# An antibody Fv against a GntR family regulator

The target is a GntR family transcriptional regulator from Microbacteriaceae, possibly a single domain of it, and the binder is an antibody Fv.

Target sequence: MLIRLDYASSIGLAEQIAGAVRQSIRDGVLSAGEGLPAARALASVLGVNVHTVFRAYSLLRVAGVVEVRQGRGARVLPPPEELPKDVVDAIEALVRGAASRGVVRQQLIRYLEEMS

Starting design: VH: QVQLQQSDAELVKPGASVKISCKASGYTFTGYANHWAKQKPEQGLEWIGYINLSRGKIKYNEKFKGKATLTADKSSSTAYMQLNSLTSEDSAVYFCKRGDTAHWGQGTTLTVSS VL: DIQMTQSPASLSVSVGETVTITCRASENVVFHGAWYQQKQGKSPQLLVYAAVSLADGVPSRFSGSGSGTQYSLKINSLQSEDFGSYYCQHSYSSPRTFGGGTRLEIK

Predicted structure:
Amino acid sequence: MLIRLDYASSIGLAEQIAGAVRQSIRDGVLSAGEGLPAARALASVLGVNVHTVFRAYSLLRVAGVVEVRQGRGARVLPPPEELPKDVVDAIEALVRGAASRGVVRQQLIRYLEEMS
Amino acid sequence: QVQLQQSDAELVKPGASVKISCKASGYTFTGYANHWAKQKPEQGLEWIGYINLSRGKIKYNEKFKGKATLTADKSSSTAYMQLNSLTSEDSAVYFCKRGDTAHWGQGTTLTVSS
Amino acid sequence: DIQMTQSPASLSVSVGETVTITCRASENVVFHGAWYQQKQGKSPQLLVYAAVSLADGVPSRFSGSGSGTQYSLKINSLQSEDFGSYYCQHSYSSPRTFGGGTRLEIK
């Protein structure tokens, strides 16, 4: 998928790149086991600082979406094992409730990260 | 190790149907899409489509809609491609492959002859 | 559909030479170019993915380059085991179109 960056957005460039990769996986343009280019190559294609791509790949790696191979870029991981049905149902209800109240996904993610 | 073992060569008559199998081993079958490609002698490769069980998606090259039907059996780790209403134009080698394109089956030769 | 125009269609070269095979996409495929080697009677094997990345186990004499609409596969210091057919492919969109192939023959 073509990655289109919005420099006017309040969403940072690394997050936009990571989001585009996730969307490509959801759409089937990228499949498990497929590779993304080395960060320098992608930065050149997108016209961004290489550290922006490093951050994007790091976000994807931490989320378990890709593995990062030194000097060889990122590779899409297969989806995680299925969660228990009751956990999936609770997540779906949360996402629906948040959407109906205008709560953006990044707020949910940040809240989950802060829970302990 | 990752392996994709395809079913044996087929010789069939025009108008028939055939179902080619692709048995996967050495990896979590449902975690990866299964792709299919066609190669006629002395010609290039054509992408047919994929099936991805974990995402619930099947995608076809428009050229092969109605000709090919992709299915998979999770319990046997086997992907299938059925080809319908066969003609001599369907004579080819058919490959299955894992979605990362690094792993291919050995190919299944289909000969459609009257 | 995005077409992949591959050249040359065939090439006769000697061991030790450097070979470049090219592929032009009819539309921008960003970095979604791949290269395959196919030996007679065998399935294709991945050489390069994401335009420039070598697949596992591929010798360093192979290199991929390009982005957008222009992609190249280079083989430095050709070895006898390198002869066969080579194909490019894009995976940017459906259908995932292949190039017409290059038959690489030893002179």

Residues are numbered sequentially along each chain, not by an antibody scheme. All structures and outcomes here come from computational prediction rather than measurement.

The starting design sits across the target loop running from Gly28 to Pro37. Heavy-chain Tyr32 rests on the target's Ala32 and Pro78, heavy-chain Asp100 on Gly33, and CDR-H2 on Arg26 and Gly28. Light-chain Arg96 forms a salt bridge with the target's Glu34 and hydrogen bonds to the backbone of Gly28 and Val29. Light-chain Phe31 covers Leu36, Pro37 and Leu42, while light-chain His32 and Tyr92 meet the target's N-terminus. Each design below is compared with its parent sequence, the best one up to that point.

Design 1. With heavy-chain G31K and light-chain F31L, predicted affinity rises. Heavy-chain Gly31 only grazes the target, whereas lysine lies along Pro78 and Pro79 and hydrogen bonds to the Pro79 backbone. Light-chain Leu31 gives up the target's Leu36, keeps Pro37 and Leu42, and adds Ala41 and Val45, suggesting that a branched aliphatic side chain suits this hydrophobic helix face. Either swap could be responsible, and both enter the parent sequence.

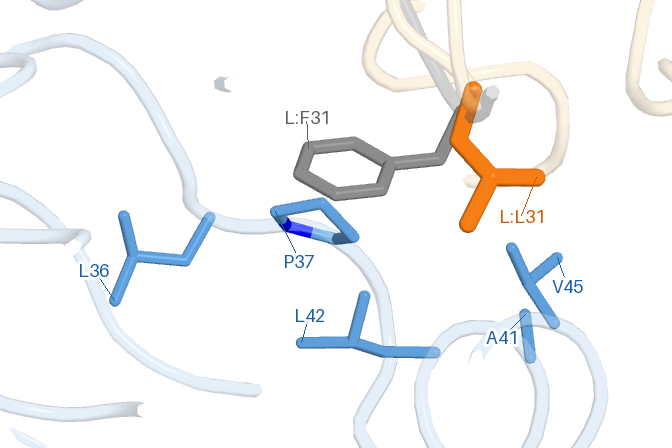
Light-chain F31L beside target Leu36, Pro37, Ala41, Leu42 and Val45, with the old side chain gray, the new one orange and target residues blue. The close-ups each come from a single predicted structure, whose polar contacts are dashed; the text counts only contacts that most of the models share.

Design 2. Heavy-chain R55E with light-chain A50N comes out behind in the prediction. Heavy-chain Glu55 brushes the target's Ile25 and Arg26 much as arginine does. Light-chain Asn50 gains hydrogen bonds to the backbone of Gly35 and Leu36 and sits against Pro37. The contacts do not explain the loss, and neither swap is kept.

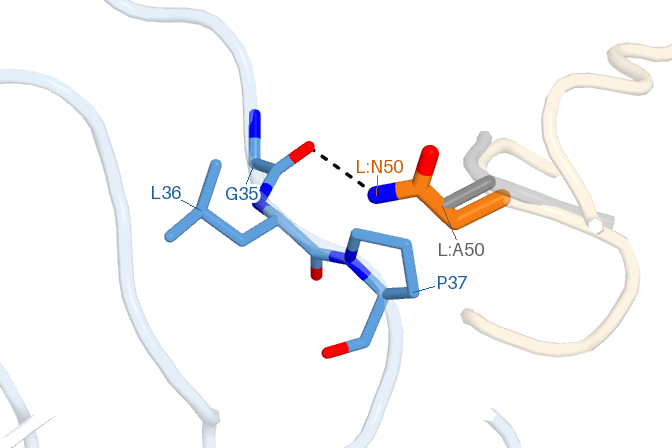
Light-chain A50N with target Gly35, Leu36 and Pro37.

Design 3. Under heavy-chain K31V/Y32M/G99H, the modelled interface deteriorates sharply, leaving no reliable placement of the Fv. The swaps remove the lysine that bonds to the target's Pro79 and the ring that rests on Ala32 and Pro78. They also put a bulky histidine where glycine lies close to Ser31, Ala32 and Glu34. Lost packing and crowding are both plausible causes, and the parent sequence stands.

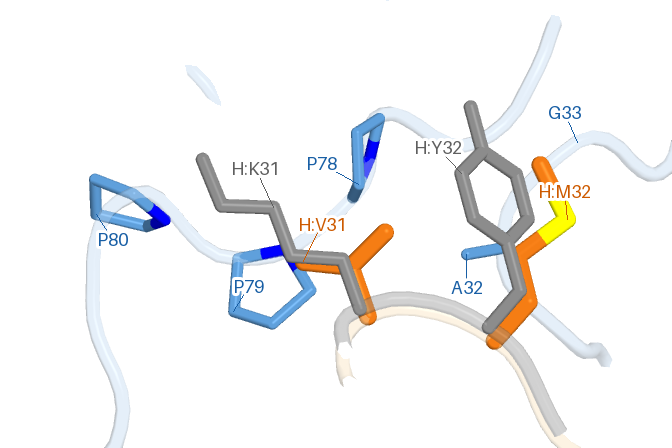
Heavy-chain K31V/Y32M laid onto the parent's pose, near target Ala32, Gly33 and Pro78 to Pro80.

Design 4. Predicted affinity falls with heavy-chain S54Y and light-chain Y49G/S53T. Heavy-chain Tyr54 makes firmer contact with the target's Pro79 than serine does, and heavy-chain Lys31 gains a salt bridge to Glu81. Light-chain Thr53 only skims Arg72, and glycine at light-chain 49 loses the tyrosine's contact with Gly35. Removing that framework ring is the likeliest cost. The swaps are dropped.

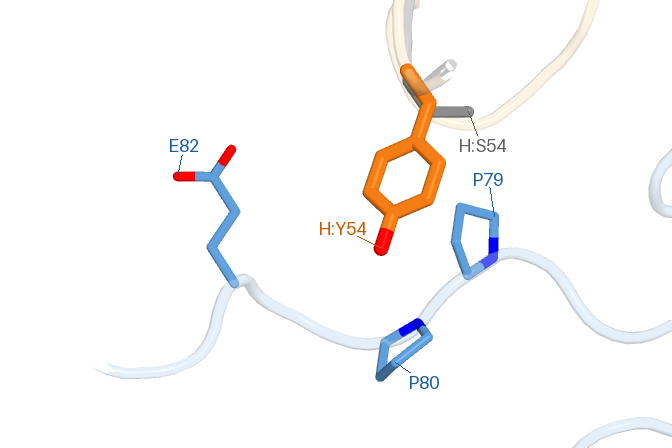
Heavy-chain S54Y with target Pro79, Pro80 and Glu82.

Design 5. Heavy-chain S54Y, now with light-chain V29I/V30I, leaves predicted affinity about level. The tyrosine lies against the target's Pro79 and Glu82. Light-chain position 29 stays clear of the target, while Ile30 adds faint contacts with Pro37 and Leu42 to those with Met1 and Val45. The extra contact brings no net gain, so the parent sequence is unchanged.

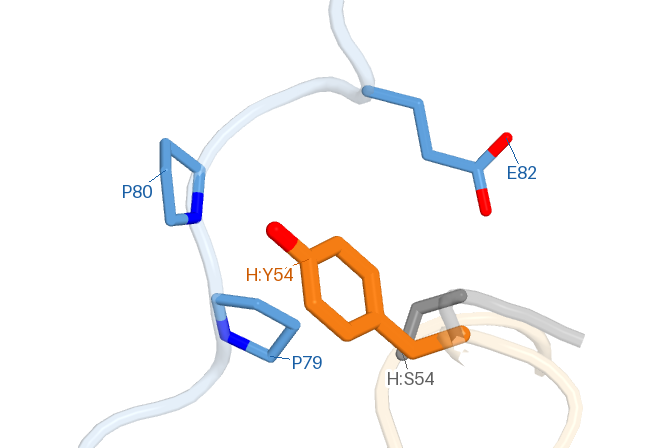
Heavy-chain S54Y beside target Pro79, Pro80 and Glu82.

Design 6. Light-chain V30F/L31A falls far behind in the prediction, with no dependable pose. Alanine is too short to cover the target's Pro37, Ala41, Leu42 and Val45 as leucine does. A large ring next door evidently fails to compensate and may itself crowd Met1 or Val45. Neither swap is retained.

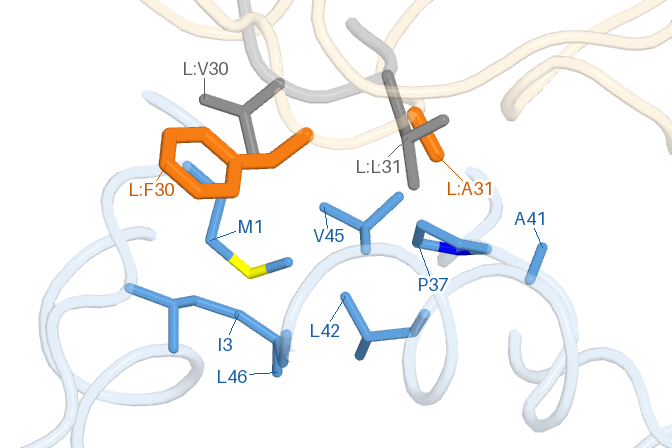
Light-chain V30F/L31A with target Met1, Pro37, Ala41, Leu42 and Val45.

Design 7. Combining heavy-chain G99D with light-chain L31H makes the modelled interface much worse, and the docking becomes uncertain. Histidine brings polar atoms to the hydrophobic patch that leucine covers, while aspartate puts a negative charge near the target's Glu34. Either could be damaging, and both are discarded.

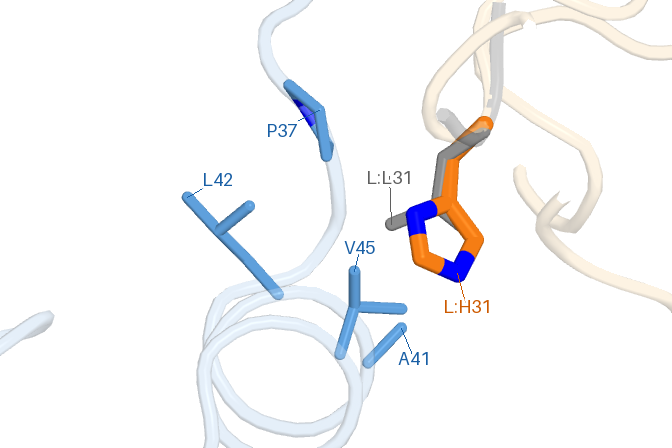
Light-chain L31H laid onto the parent's pose, facing target Pro37, Ala41, Leu42 and Val45.

Design 8. The modelled interface improves with heavy-chain S54Y/K57I and light-chain V30I. Heavy-chain Tyr54 again meets the target's Pro79, and the salt bridge from heavy-chain Lys31 to Glu81 reappears. Light-chain Ile30 lightly touches Met1, Leu42 and Val45. Heavy-chain Ile57 trades lysine's hydrogen bond to the Arg26 backbone for slight contact with Arg26, Asp27 and Gly28. Comparison with design 5 points to K57I, perhaps because it removes a positive charge near Arg26, though the two also differ at light-chain 29. All three swaps join the parent sequence.

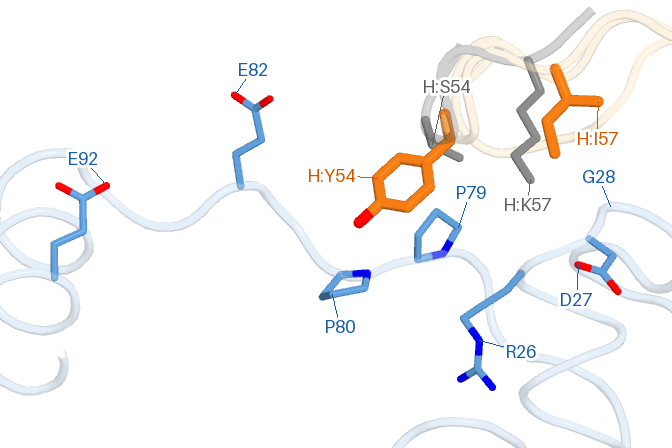
Heavy-chain S54Y/K57I with target Arg26 to Gly28, Pro79, Pro80 and Glu82.

Design 9. Heavy-chain Y54D with light-chain D56E/S93W brings a steep fall in predicted affinity. Heavy-chain Asp54 still meets the target's Pro79, light-chain Glu56 preserves a salt bridge with Arg72, and light-chain Trp93 adds contact with Val29. The contacts alone do not account for the drop, although aspartate may be repelled by the target's nearby Glu81 and Glu82. Nothing is carried forward.

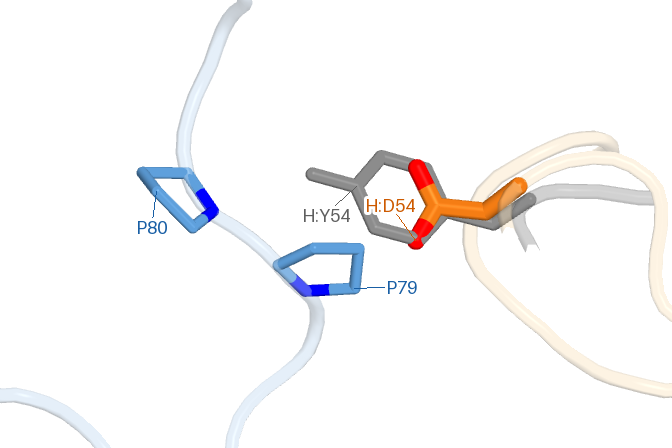
Heavy-chain Y54D with target Pro79 and Pro80.

Design 10. With heavy-chain D100Q and light-chain R96N, the design comes out far behind in the prediction and has no trustworthy pose. In the parent sequence, heavy-chain Asp100 lies against the target's Gly33 and Glu34, while light-chain Arg96 pairs with Glu34 and bonds to the Val29 backbone. Short, neutral asparagine cannot form that salt bridge, a likely contributor to the loss. The original residues stay.

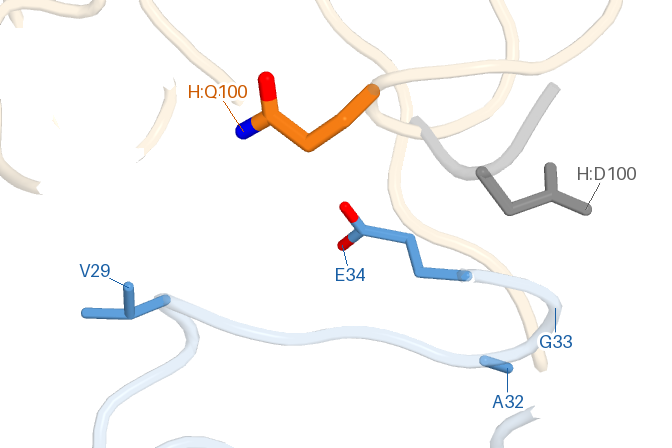
Heavy-chain D100Q laid onto the parent's pose, near target Val29 and Ala32 to Glu34.

Design 11. Heavy-chain Y54H with light-chain D56T makes little difference to predicted affinity. Histidine keeps a ring against the target's Pro79, while threonine loses the salt bridge to Arg72. Unless the effects cancel, that bridge seems dispensable and the smaller ring adequate. The parent sequence is retained.

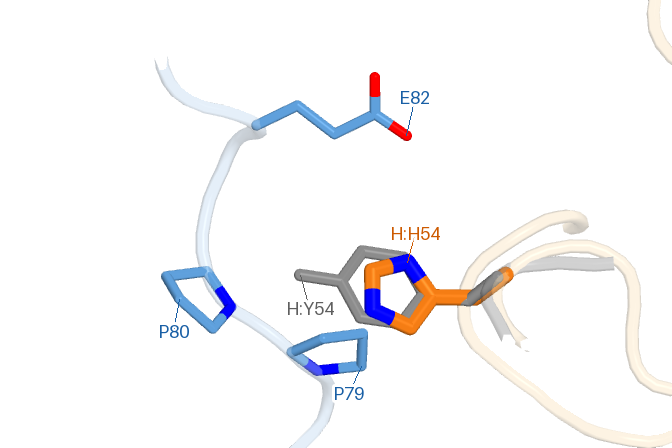
Heavy-chain Y54H with target Pro79, Pro80 and Glu82.

Design 12. The modelled interface deteriorates with heavy-chain Y54D/K59V. Aspartate remains against the target's Pro79, and valine loses lysine's marginal contact with Asp27. Both swaps make the binder more negative near acidic target residues, which may explain the result and agrees with design 9. Neither is adopted.

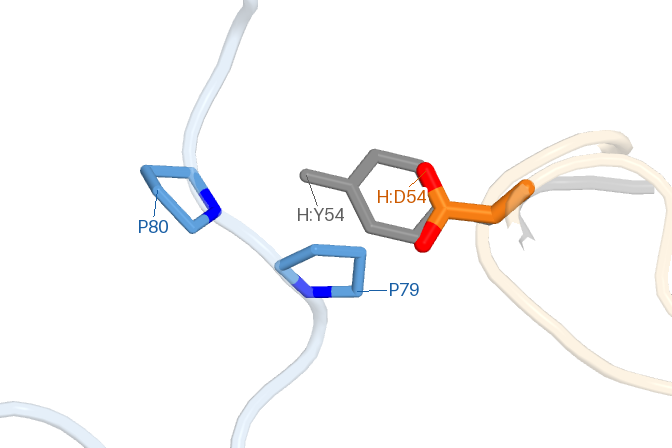
Heavy-chain Y54D beside target Pro79 and Pro80.

Design 13. For heavy-chain D100E with light-chain S93P/R96K, predicted affinity drops heavily and no convincing pose emerges. Charges are preserved, but glutamate is longer than the aspartate lying on the target's Gly33. Lysine lacks the arginine's guanidinium group for engaging Glu34 and the Val29 backbone together, and proline may distort CDR-L3 from a position outside the interface. Geometry appears to matter as well as charge, and the swaps are set aside.

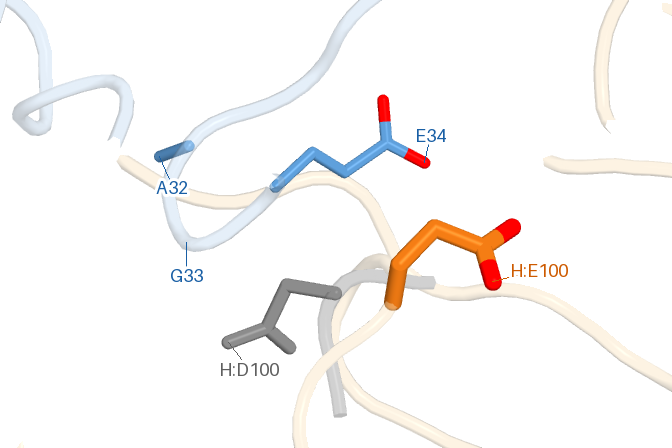
Heavy-chain D100E with target Ala32, Gly33 and Glu34.

Design 14. Light-chain Y49R/Y92D/R96K lands far behind in the prediction, without a credible binding arrangement. Charged residues replace the rings resting on the target's Gly35 and Met1, and the arginine partner of Glu34 is lost again. With three contacts disturbed at once, no single swap can be blamed. The parent sequence holds.

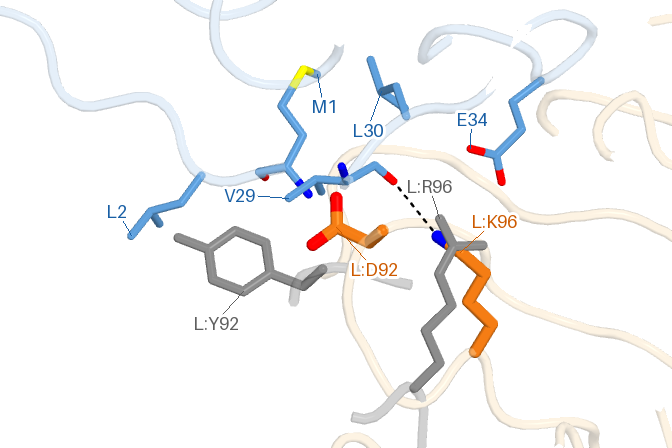
Light-chain Y92D/R96K with target Met1, Leu2, Val29, Leu30 and Glu34.

Design 15. Heavy-chain G99S with light-chain S94A comes out ahead in the prediction. Where glycine only skirts the target's Ser31 and Glu34, serine hydrogen bonds to the Ala32 backbone. Light-chain position 94 makes no lasting contact before or after, so the serine is the likelier source of the gain. A small, neutral hydroxyl may fit where histidine and aspartate would not. Both swaps enter the parent sequence.

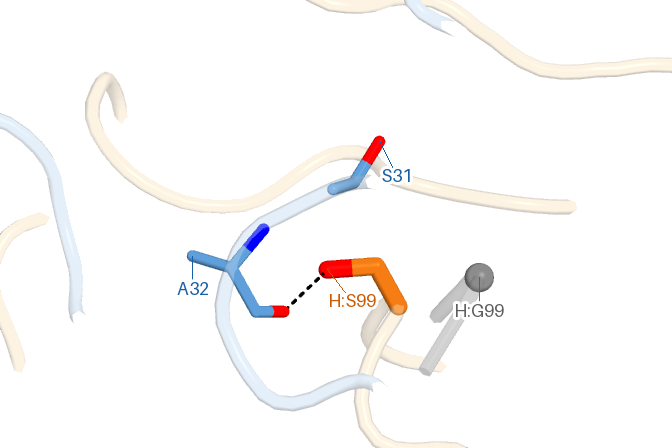
Heavy-chain G99S with target Ser31 and Ala32.

Design 16. Heavy-chain Y32L/Y54R/I57F causes a large deterioration in the modelled interface, and the pose becomes unreliable. Leucine replaces the ring on the target's Ala32 and Pro78. Arginine replaces a tyrosine that by now covers Pro79 and Glu82 and bonds to the Pro80 backbone, and phenylalanine adds bulk where isoleucine meets Asp27. Losing both rings along the proline stretch is a plausible cause. These swaps are not kept.

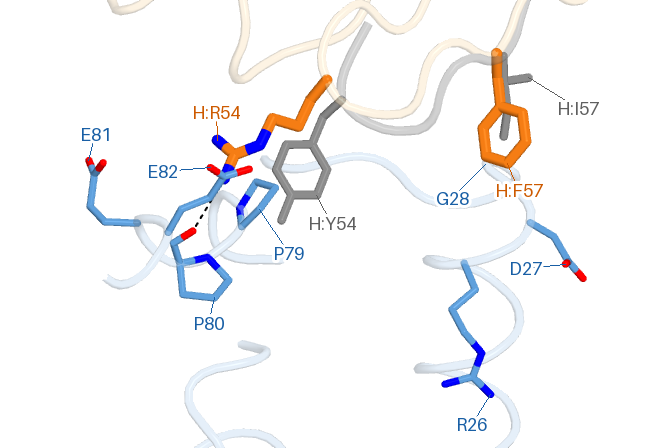
Heavy-chain Y54R/I57F with target Arg26 to Gly28 and Pro79 to Glu82.

The best overall is design 15, carrying heavy-chain G31K/S54Y/K57I/G99S and light-chain V30I/F31L/S94A. It is far ahead of the start in the prediction, though its interface is modelled with only moderate confidence.

Final design: VH: QVQLQQSDAELVKPGASVKISCKASGYTFTKYANHWAKQKPEQGLEWIGYINLYRGIIKYNEKFKGKATLTADKSSSTAYMQLNSLTSEDSAVYFCKRSDTAHWGQGTTLTVSS VL: DIQMTQSPASLSVSVGETVTITCRASENVILHGAWYQQKQGKSPQLLVYAAVSLADGVPSRFSGSGSGTQYSLKINSLQSEDFGSYYCQHSYSAPRTFGGGTRLEIK

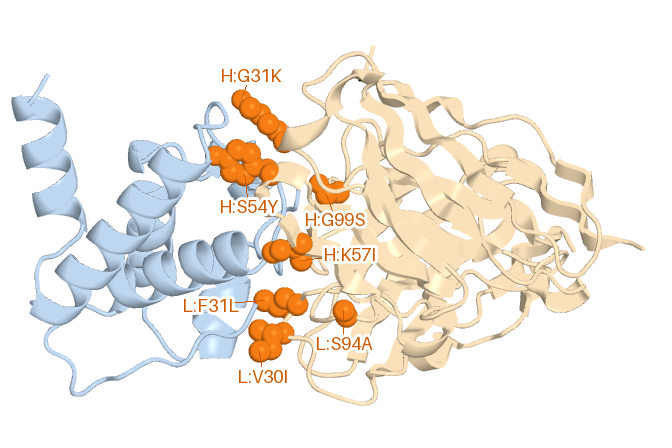
The final complex, with the target pale blue, the binder pale orange and side chains that differ from the start as orange spheres.

Since every design changes several residues, the preferences at single positions remain inferences. On the target's central loop, the predictions favor light-chain Arg96 against Glu34, heavy-chain Asp100 on Gly33, a small hydrogen-bonding residue at heavy-chain 99, and light-chain Tyr49 over Gly35. The hydrophobic patch from Pro37 to Val45 suits leucine at light-chain 31, and light-chain Tyr92 covers Met1. Along the target's Pro78 to Glu82, they favor heavy-chain Lys31 and Tyr32, with a ring tolerated at position 54, while heavy-chain Ile57 suits the edge at Asp27.

The predictions argue against replacing light-chain Arg96, even with lysine, or removing the interface tyrosines at heavy-chain 32 and light-chain 49 and 92. They also disfavor a tiny or polar residue at light-chain 31, bulk or negative charge at heavy-chain 99, and aspartate at heavy-chain 54.